Antibody Fv designs against a VapC family toxin

A phenylalanine on a target helix, with valine and leucine side chains nearby, gives this site a hydrophobic patch beside a loop bearing an aspartate. The target is the type II toxin-antitoxin system VapC family toxin from Candidatus Sysuiplasma superficiale. None of these binders has been made or tested; all structures and binding effects are predictions.

Target sequence: MVVLDTNVAINVLHGDSGVIDAINTYSEGSKLSITVVNQYELLRELITEGEQGRERLREFLSALIIHTLGEKEINCSAEIYQKLKERGKHVNEPDIIIAGIAMSNSERLLTSDRDFRPIKSSSPVWDRQIILP

Starting Fv: VH: DVQLQESGPSLVKPSQTLSLTCSVTGDSISSGLWSWIRKFPGNRLEYMGYVYKYIPPSYNPSLKSRISITRDTSKNQYYLDLNSVTTEDTATYYCANLNKDYWGQGTLVTVSA VL: DIVLTQSPATLSVTPGNSVSLSCRASQSVSTRLHWYQQKSHESPRLLIKAASTRASGIPSRFSGSGSGTDFTLSINSVETEDFGMYFCQQGLKAPHTFGGGTKLEIK

Backbone model:
Amino acid sequence: MVVLDTNVAINVLHGDSGVIDAINTYSEGSKLSITVVNQYELLRELITEGEQGRERLREFLSALIIHTLGEKEINCSAEIYQKLKERGKHVNEPDIIIAGIAMSNSERLLTSDRDFRPIKSSSPVWDRQIILP
Amino acid sequence: DVQLQESGPSLVKPSQTLSLTCSVTGDSISSGLWSWIRKFPGNRLEYMGYVYKYIPPSYNPSLKSRISITRDTSKNQYYLDLNSVTTEDTATYYCANLNKDYWGQGTLVTVSA
Amino acid sequence: DIVLTQSPATLSVTPGNSVSLSCRASQSVSTRLHWYQQKSHESPRLLIKAASTRASGIPSRFSGSGSGTDFTLSINSVETEDFGMYFCQQGLKAPHTFGGGTKLEIK
């Protein structure tokens, strides 16, 4: 499966054909997913949309697998944090948790946010699994 | 080899519903964006809308209350319904996947009494 | 809707000369701007994808440039088969609108 970061998901909702083409390439026909952190960010950013916008978001979310934040996800997020701390790098806590959820589930994370570069460079596994087009 | 083929009536009376079918061979409509586009007599192209698995169809606002685009993945077909047509809806209708540059050959639909 | 304004509406050219066609977007479309050619009685054909990438099989005399709101299609040494309609189209935000078109015709 492929996990969509918030900005990628927003661009899908807006119908960005280039982003949809990229998703089709990297997903290879498998199901799409997001994390509960991305779900929160989508709801926060789009809750002020009119009823049509809220309906589009509801239908989008209903088609996705939503990964939760349990013990293994938390442990992976903490590992990512420690690797960043060892390297003197700073990344926003939500991004660390998103990466931890995706990596602990052995899934690729598709993002356009360059803030994931320090996480990506901290491990060969994370480098392969975080797709920054 | 991918082929898109439009089918449906060539003549529709005002106030009726225009219904077209796009039949796709050589690729699956279950992924990607599958669109309807029309060309008016004055050579203007209008993007009408699309169908995509993960979000509801997005329609041109000028058509929003009149248009419906649907699909049947078991038949590998997708459809255009345009309600309450007028003579201004006379056009050549294309089905297309713009990302892959797939186009049907187009079908002329004339709306007249 | 993102409005795409093409200019000129008609461009007359002697074969062998070079031309440029303009497309201006009402708001930024990043590089999600595509160029299509449509000849009489044919379906549209993709020329340039994503502002500057030639589609497969398109002659090198066609090139595209621009980003954001201002885009240009250039045709070096126009050939007789190049006459017809040219449309820009944005793929950033649905609906994926087309420009009004430029007719390229023989002078």

Numbering is sequential along each chain. The starting heavy-chain CDR-H2 covers the patch around target F60, while light-chain CDR-L3 runs along target H14 to S17. Each design is compared with the reference, the best design so far, initially this Fv.

Note on heavy-chain Y to F at position 54 with light-chain G to N at position 91: predicted binding drops sharply. Heavy-chain Y54 lies against target L32, F60, A63 and L64, and light-chain G91 hydrogen-bonds through its backbone to target S17. The variant cannot be placed reliably, so the contacts implicate neither mutation in particular.

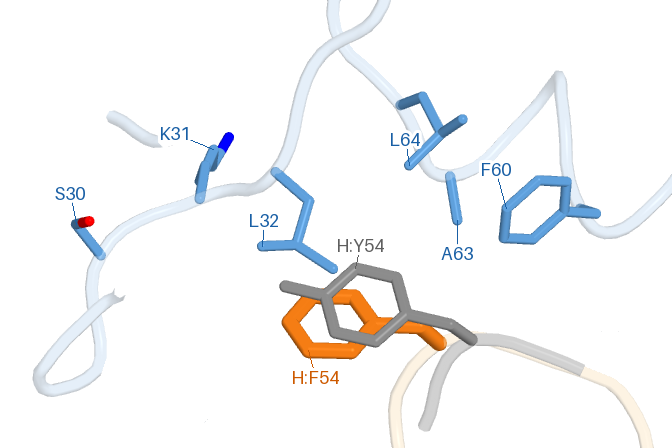
Heavy-chain Y to F at position 54, overlaid on the earlier pose near target L32, F60 and A63, with the old side chain gray, the new one orange and target residues blue. The close-ups each come from a single predicted structure, whose polar contacts are dashed; the text goes by what most predictions agree on, which may be fewer bonds.

In the variant with light-chain L to K at position 92, the modelled interaction strengthens. The leucine makes a backbone hydrogen bond to target D16, whereas the lysine forms a salt bridge with it. A positive charge probably suits this acidic loop better than a hydrocarbon does. This design becomes the reference.

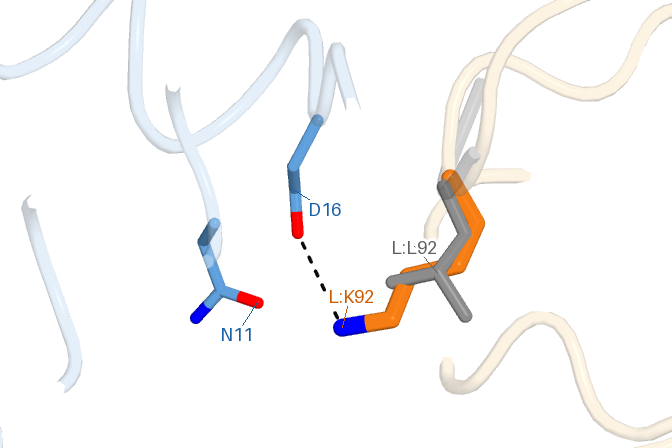
Light-chain L to K at position 92, with target N11 and D16.

Heavy-chain S to T at position 31 with light-chain G to F at position 91 ranks below the reference in predicted binding. The threonine, like the serine, only grazes the target. The phenylalanine rests on target S17 and G18 but keeps just one of glycine's two hydrogen bonds to S17, while heavy-chain N99 gains one. The ring may fit poorly so near the target backbone, though its effect is not isolated.

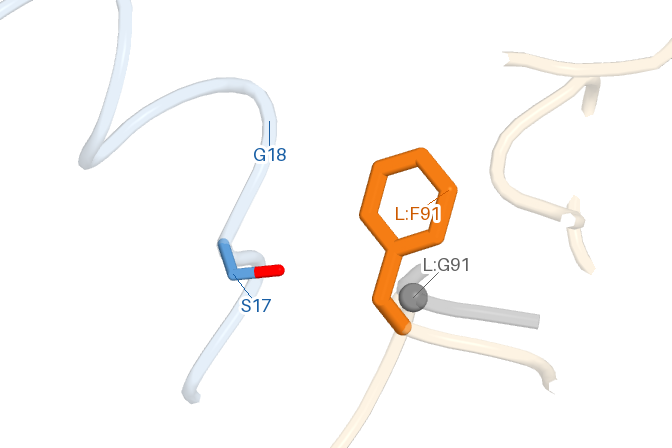
Light-chain G to F at position 91, with target S17 and G18.

With heavy-chain Y to G at position 52 and P to N at position 56, predicted binding falls steeply. In the reference these CDR-H2 residues contact target I20 and E59 respectively; the variant has no dependable pose. Losing both an aromatic ring and a proline could leave the loop too flexible.

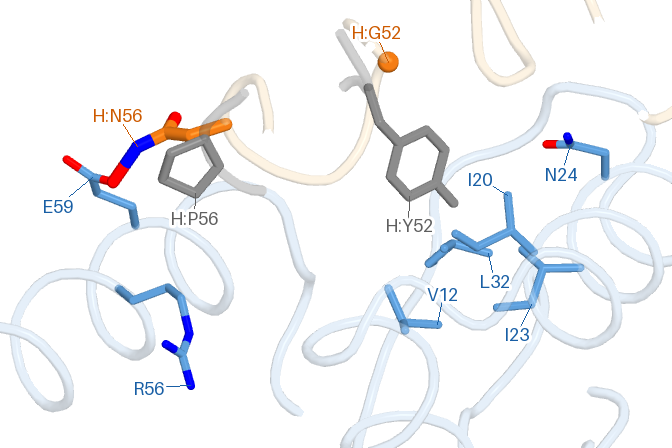
Heavy-chain Y to G at position 52 and P to N at position 56, with target I20, N24 and E59.

In the variant with heavy-chain G to P at position 32 and I to L at position 55, the computed interaction is about preserved. Proline packs against target I20 and N24, where glycine hardly reaches N24. Leucine keeps isoleucine's contacts with target V12, L13 and F60, suggesting that the patch accepts a similar hydrophobic side chain. The reference stays.

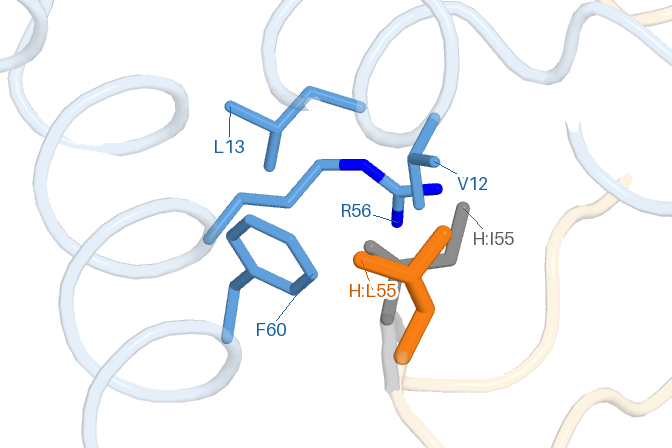
Heavy-chain I to L at position 55, with target V12, L13 and F60.

Heavy-chain P to R at position 56 with light-chain H to P at position 96 is predicted to fall far below the reference. The arginine turns a packing contact with target E59 into a salt bridge, but the new proline cannot supply histidine's hydrogen bond to the target G15 backbone. The pose shifts, parting heavy-chain I55 from target F60 and light-chain K92 from target D16. One new charge pair apparently cannot repay those losses.

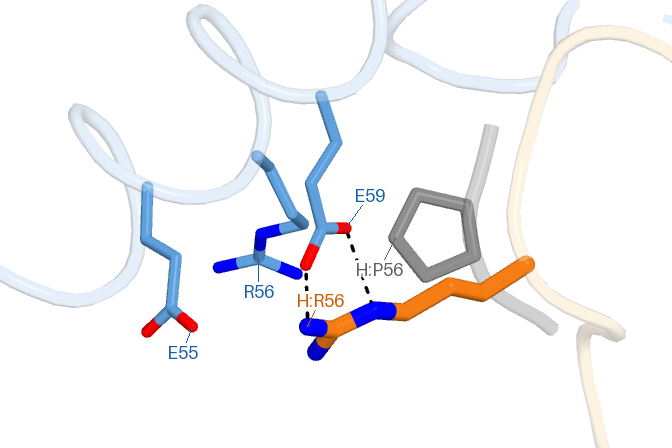
Heavy-chain P to R at position 56, with target R56 and E59.

For heavy-chain L to Q at position 33 with light-chain T to N at position 31, predicted binding goes up. Glutamine contacts target S17 and I20 just as leucine does, and light-chain position 31 makes no lasting contact in either form. Heavy-chain Y52 newly reaches target V12, but the contacts otherwise explain little. Both mutations enter the reference.

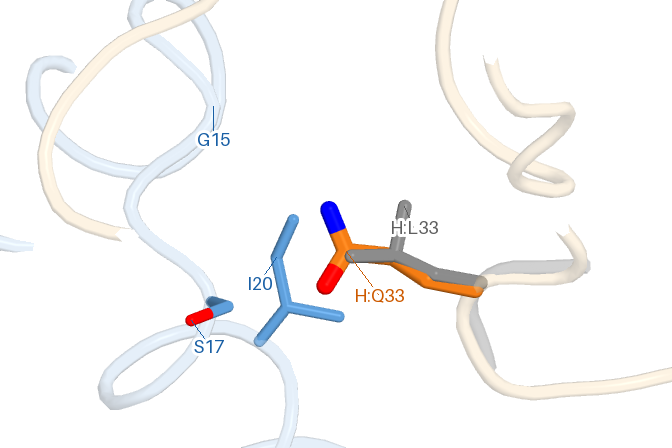
Heavy-chain L to Q at position 33, with target S17 and I20.

In the variant with heavy-chain G to R at position 32 and Y to V at position 54, the modelled interaction is strengthened. Where glycine only brushes target N24, arginine forms a salt bridge with target E28. Valine gives up tyrosine's contacts with target F60 and L64, keeps L32 and A63, and adds a backbone hydrogen bond to S30. Heavy-chain Y52 gains a hydrogen bond to target N24, while heavy-chain Q33 and N99 lose contacts with target S17. The smaller side chain may let CDR-H2 settle closer to the loop around target S30. Both mutations carry forward in the new reference.

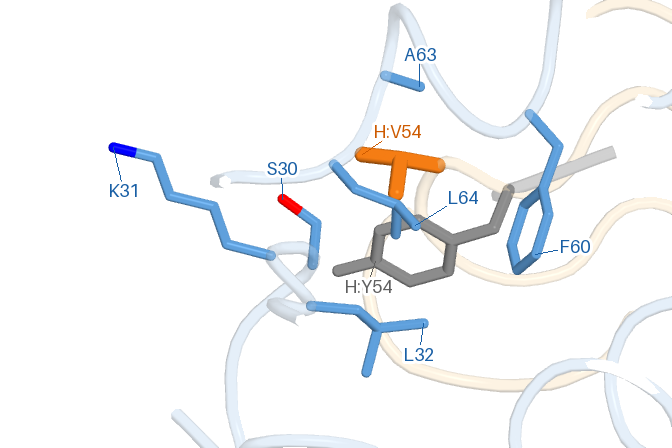
Heavy-chain Y to V at position 54, with target S30, L32, F60 and A63.

Heavy-chain I to S at position 55 lands far below the reference in predicted binding. Isoleucine now sits against target V12, L32 and F60, whereas serine only skims F60. A small polar side chain probably leaves the patch underfilled, and new hydrogen bonds from neighboring residues do not compensate.

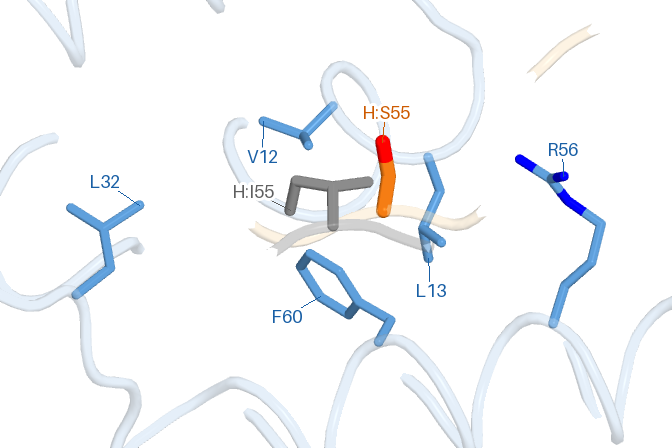
Heavy-chain I to S at position 55, with target V12, L32 and F60.

With heavy-chain V to Y at position 54 and light-chain G to S at position 91, predicted binding goes down. Tyrosine regains target F60 and L64 but loses the backbone bond to S30, and heavy-chain Y52 lets go of target N24. The serine, like glycine, hydrogen-bonds to target S17. This fits a preference for valine at position 54, although the serine may share the cost.

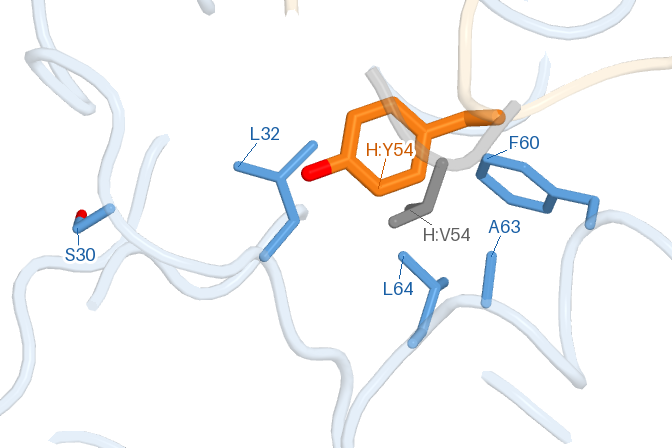
Heavy-chain V to Y at position 54, with target S30, L32, F60 and L64.

In the variant with heavy-chain K to Y at position 53 and S to R at position 58, the computed interaction is greatly weakened. The lysine lies along target I23, S30 and L32 and hydrogen-bonds to the G29 backbone. In a different pose, the tyrosine occupies the patch at target L32, F60, A63 and L64. The arginine bonds to the target G15 backbone, whereas serine only grazes target R56. These new contacts seem a poor exchange for the earlier arrangement.

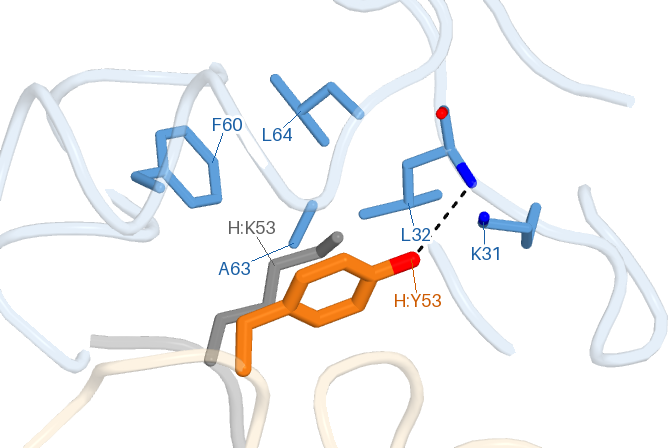
Heavy-chain K to Y at position 53, with the old binder overlaid on the new pose near target L32, F60 and A63.

Heavy-chain Y to L at position 50 with Y to T at position 52 ranks far below the reference in predicted binding. Y50's light touch on target V12 to G15 disappears. Y52 covers target V12, I20 and N24 and hydrogen-bonds to N24, while threonine scarcely reaches I20. The pose shifts, plausibly because the shorter side chains cannot span this surface.

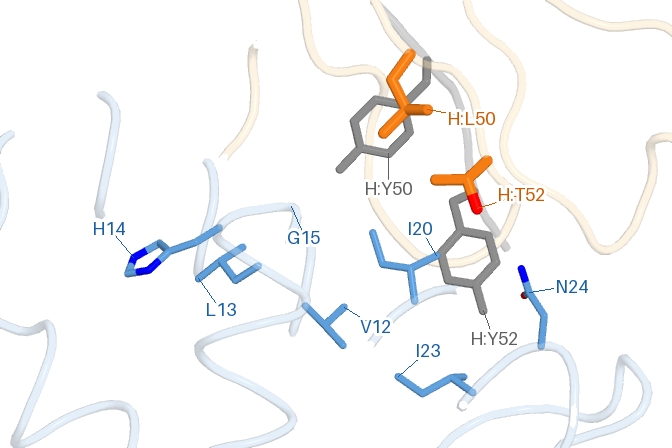
Heavy-chain Y to L at position 50 and Y to T at position 52, with target V12, I20 and N24.

For heavy-chain Y to E at position 50 with light-chain R to A at position 32, predicted binding drops sharply. Neither new residue holds a contact. The tyrosine's glancing contacts go, as do the arginine's salt bridge with target D16 and its packing on G18, and the pose moves. Removing a positive charge and adding a negative one probably suits this acidic region badly.

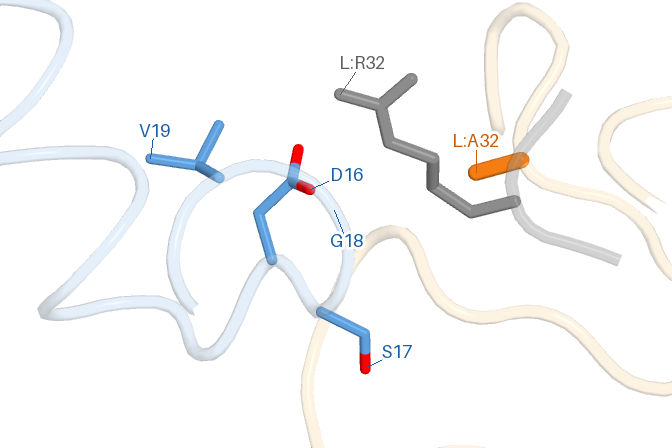
Light-chain R to A at position 32, with target D16 and G18.

In the variant with heavy-chain I to R at position 55, the modelled interaction is much weaker. Isoleucine's packing on target V12, L32 and F60 gives way to faint contacts with E59, F60 and A63, with no salt bridge. Taken with serine and leucine, this suggests that the position needs hydrophobic bulk rather than length alone.

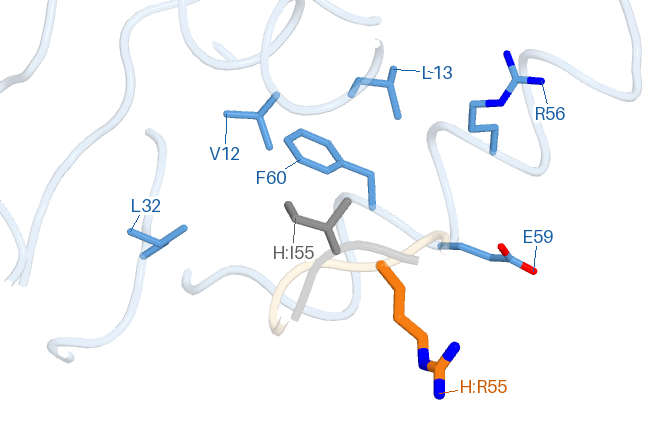
Heavy-chain I to R at position 55, with target V12, L32, E59 and F60.

Heavy-chain S to D at position 31 with Q to L at position 33 is predicted to fall below the reference. Aspartate keeps serine's contact with target G29 and adds a hydrogen bond to its backbone, and leucine packs more fully than glutamine on target I20. However, heavy-chain Y52, K53 and V54 lose packing on target N24, I23 and L32 respectively. Local gains may come at the expense of CDR-H2's fit.

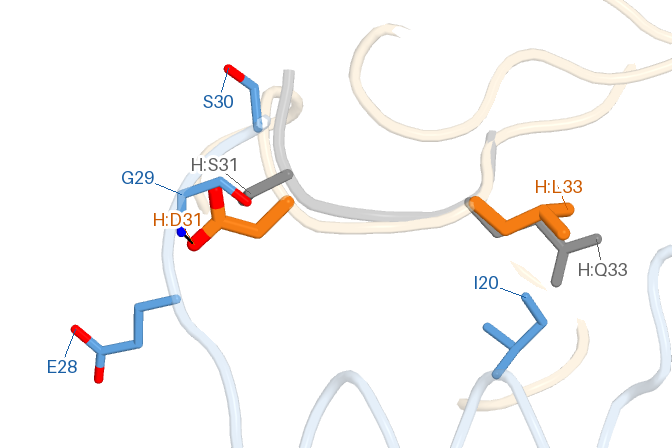
Heavy-chain S to D at position 31 and Q to L at position 33, with target I20, E28 and G29.

With heavy-chain Y to K at position 52 and light-chain G to Y at position 91, predicted binding falls steeply. These mutations replace the ring covering target V12, I20 and N24 and add bulk beside target S17. No reliable pose emerges, so their effects cannot be separated.

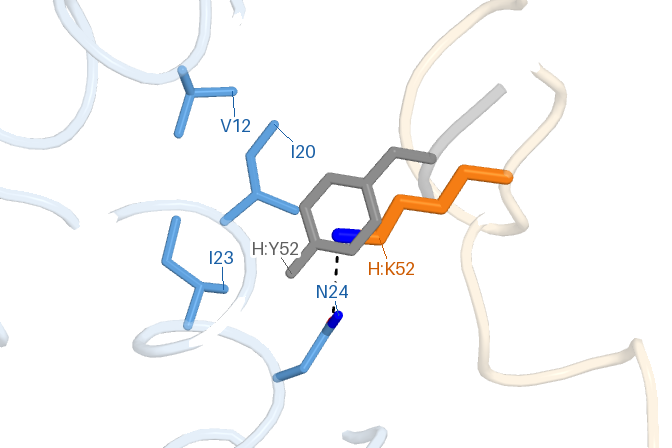
Heavy-chain Y to K at position 52, with target V12, I20 and N24.

The best design overall carries heavy-chain R32, Q33 and V54 with light-chain N31 and K92. It is predicted to bind far better than the starting Fv, with a confidently modelled interface.

Final Fv: VH: DVQLQESGPSLVKPSQTLSLTCSVTGDSISSRQWSWIRKFPGNRLEYMGYVYKVIPPSYNPSLKSRISITRDTSKNQYYLDLNSVTTEDTATYYCANLNKDYWGQGTLVTVSA VL: DIVLTQSPATLSVTPGNSVSLSCRASQSVSNRLHWYQQKSHESPRLLIKAASTRASGIPSRFSGSGSGTDFTLSINSVETEDFGMYFCQQGKKAPHTFGGGTKLEIK

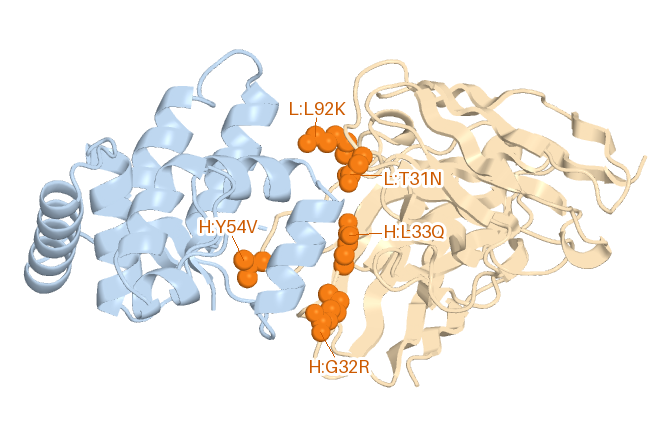
The final complex, with the target pale blue, the binder pale orange and side chains that differ from the start as orange spheres.

For this target, the predictions favor a branched hydrophobic residue at heavy-chain 55, against target V12, L32 and F60, and a positive charge at light-chain 92, facing target D16. Single mutations support both. Paired mutations suggest keeping heavy-chain Y52 across target I20 and N24, K53 and a compact V54 beside target S30, and P56 against target E59. Heavy-chain R32 and light-chain R32 supply further positive charge for target E28 and D16 respectively, while light-chain G91 and H96 hydrogen-bond to target S17 and G15. The predictions disfavor serine or arginine at heavy-chain 55 and new contacts that unseat CDR-H2. Every design replacing heavy-chain Y50 or Y52, or light-chain G91, also has weaker predicted binding, though always alongside a second mutation.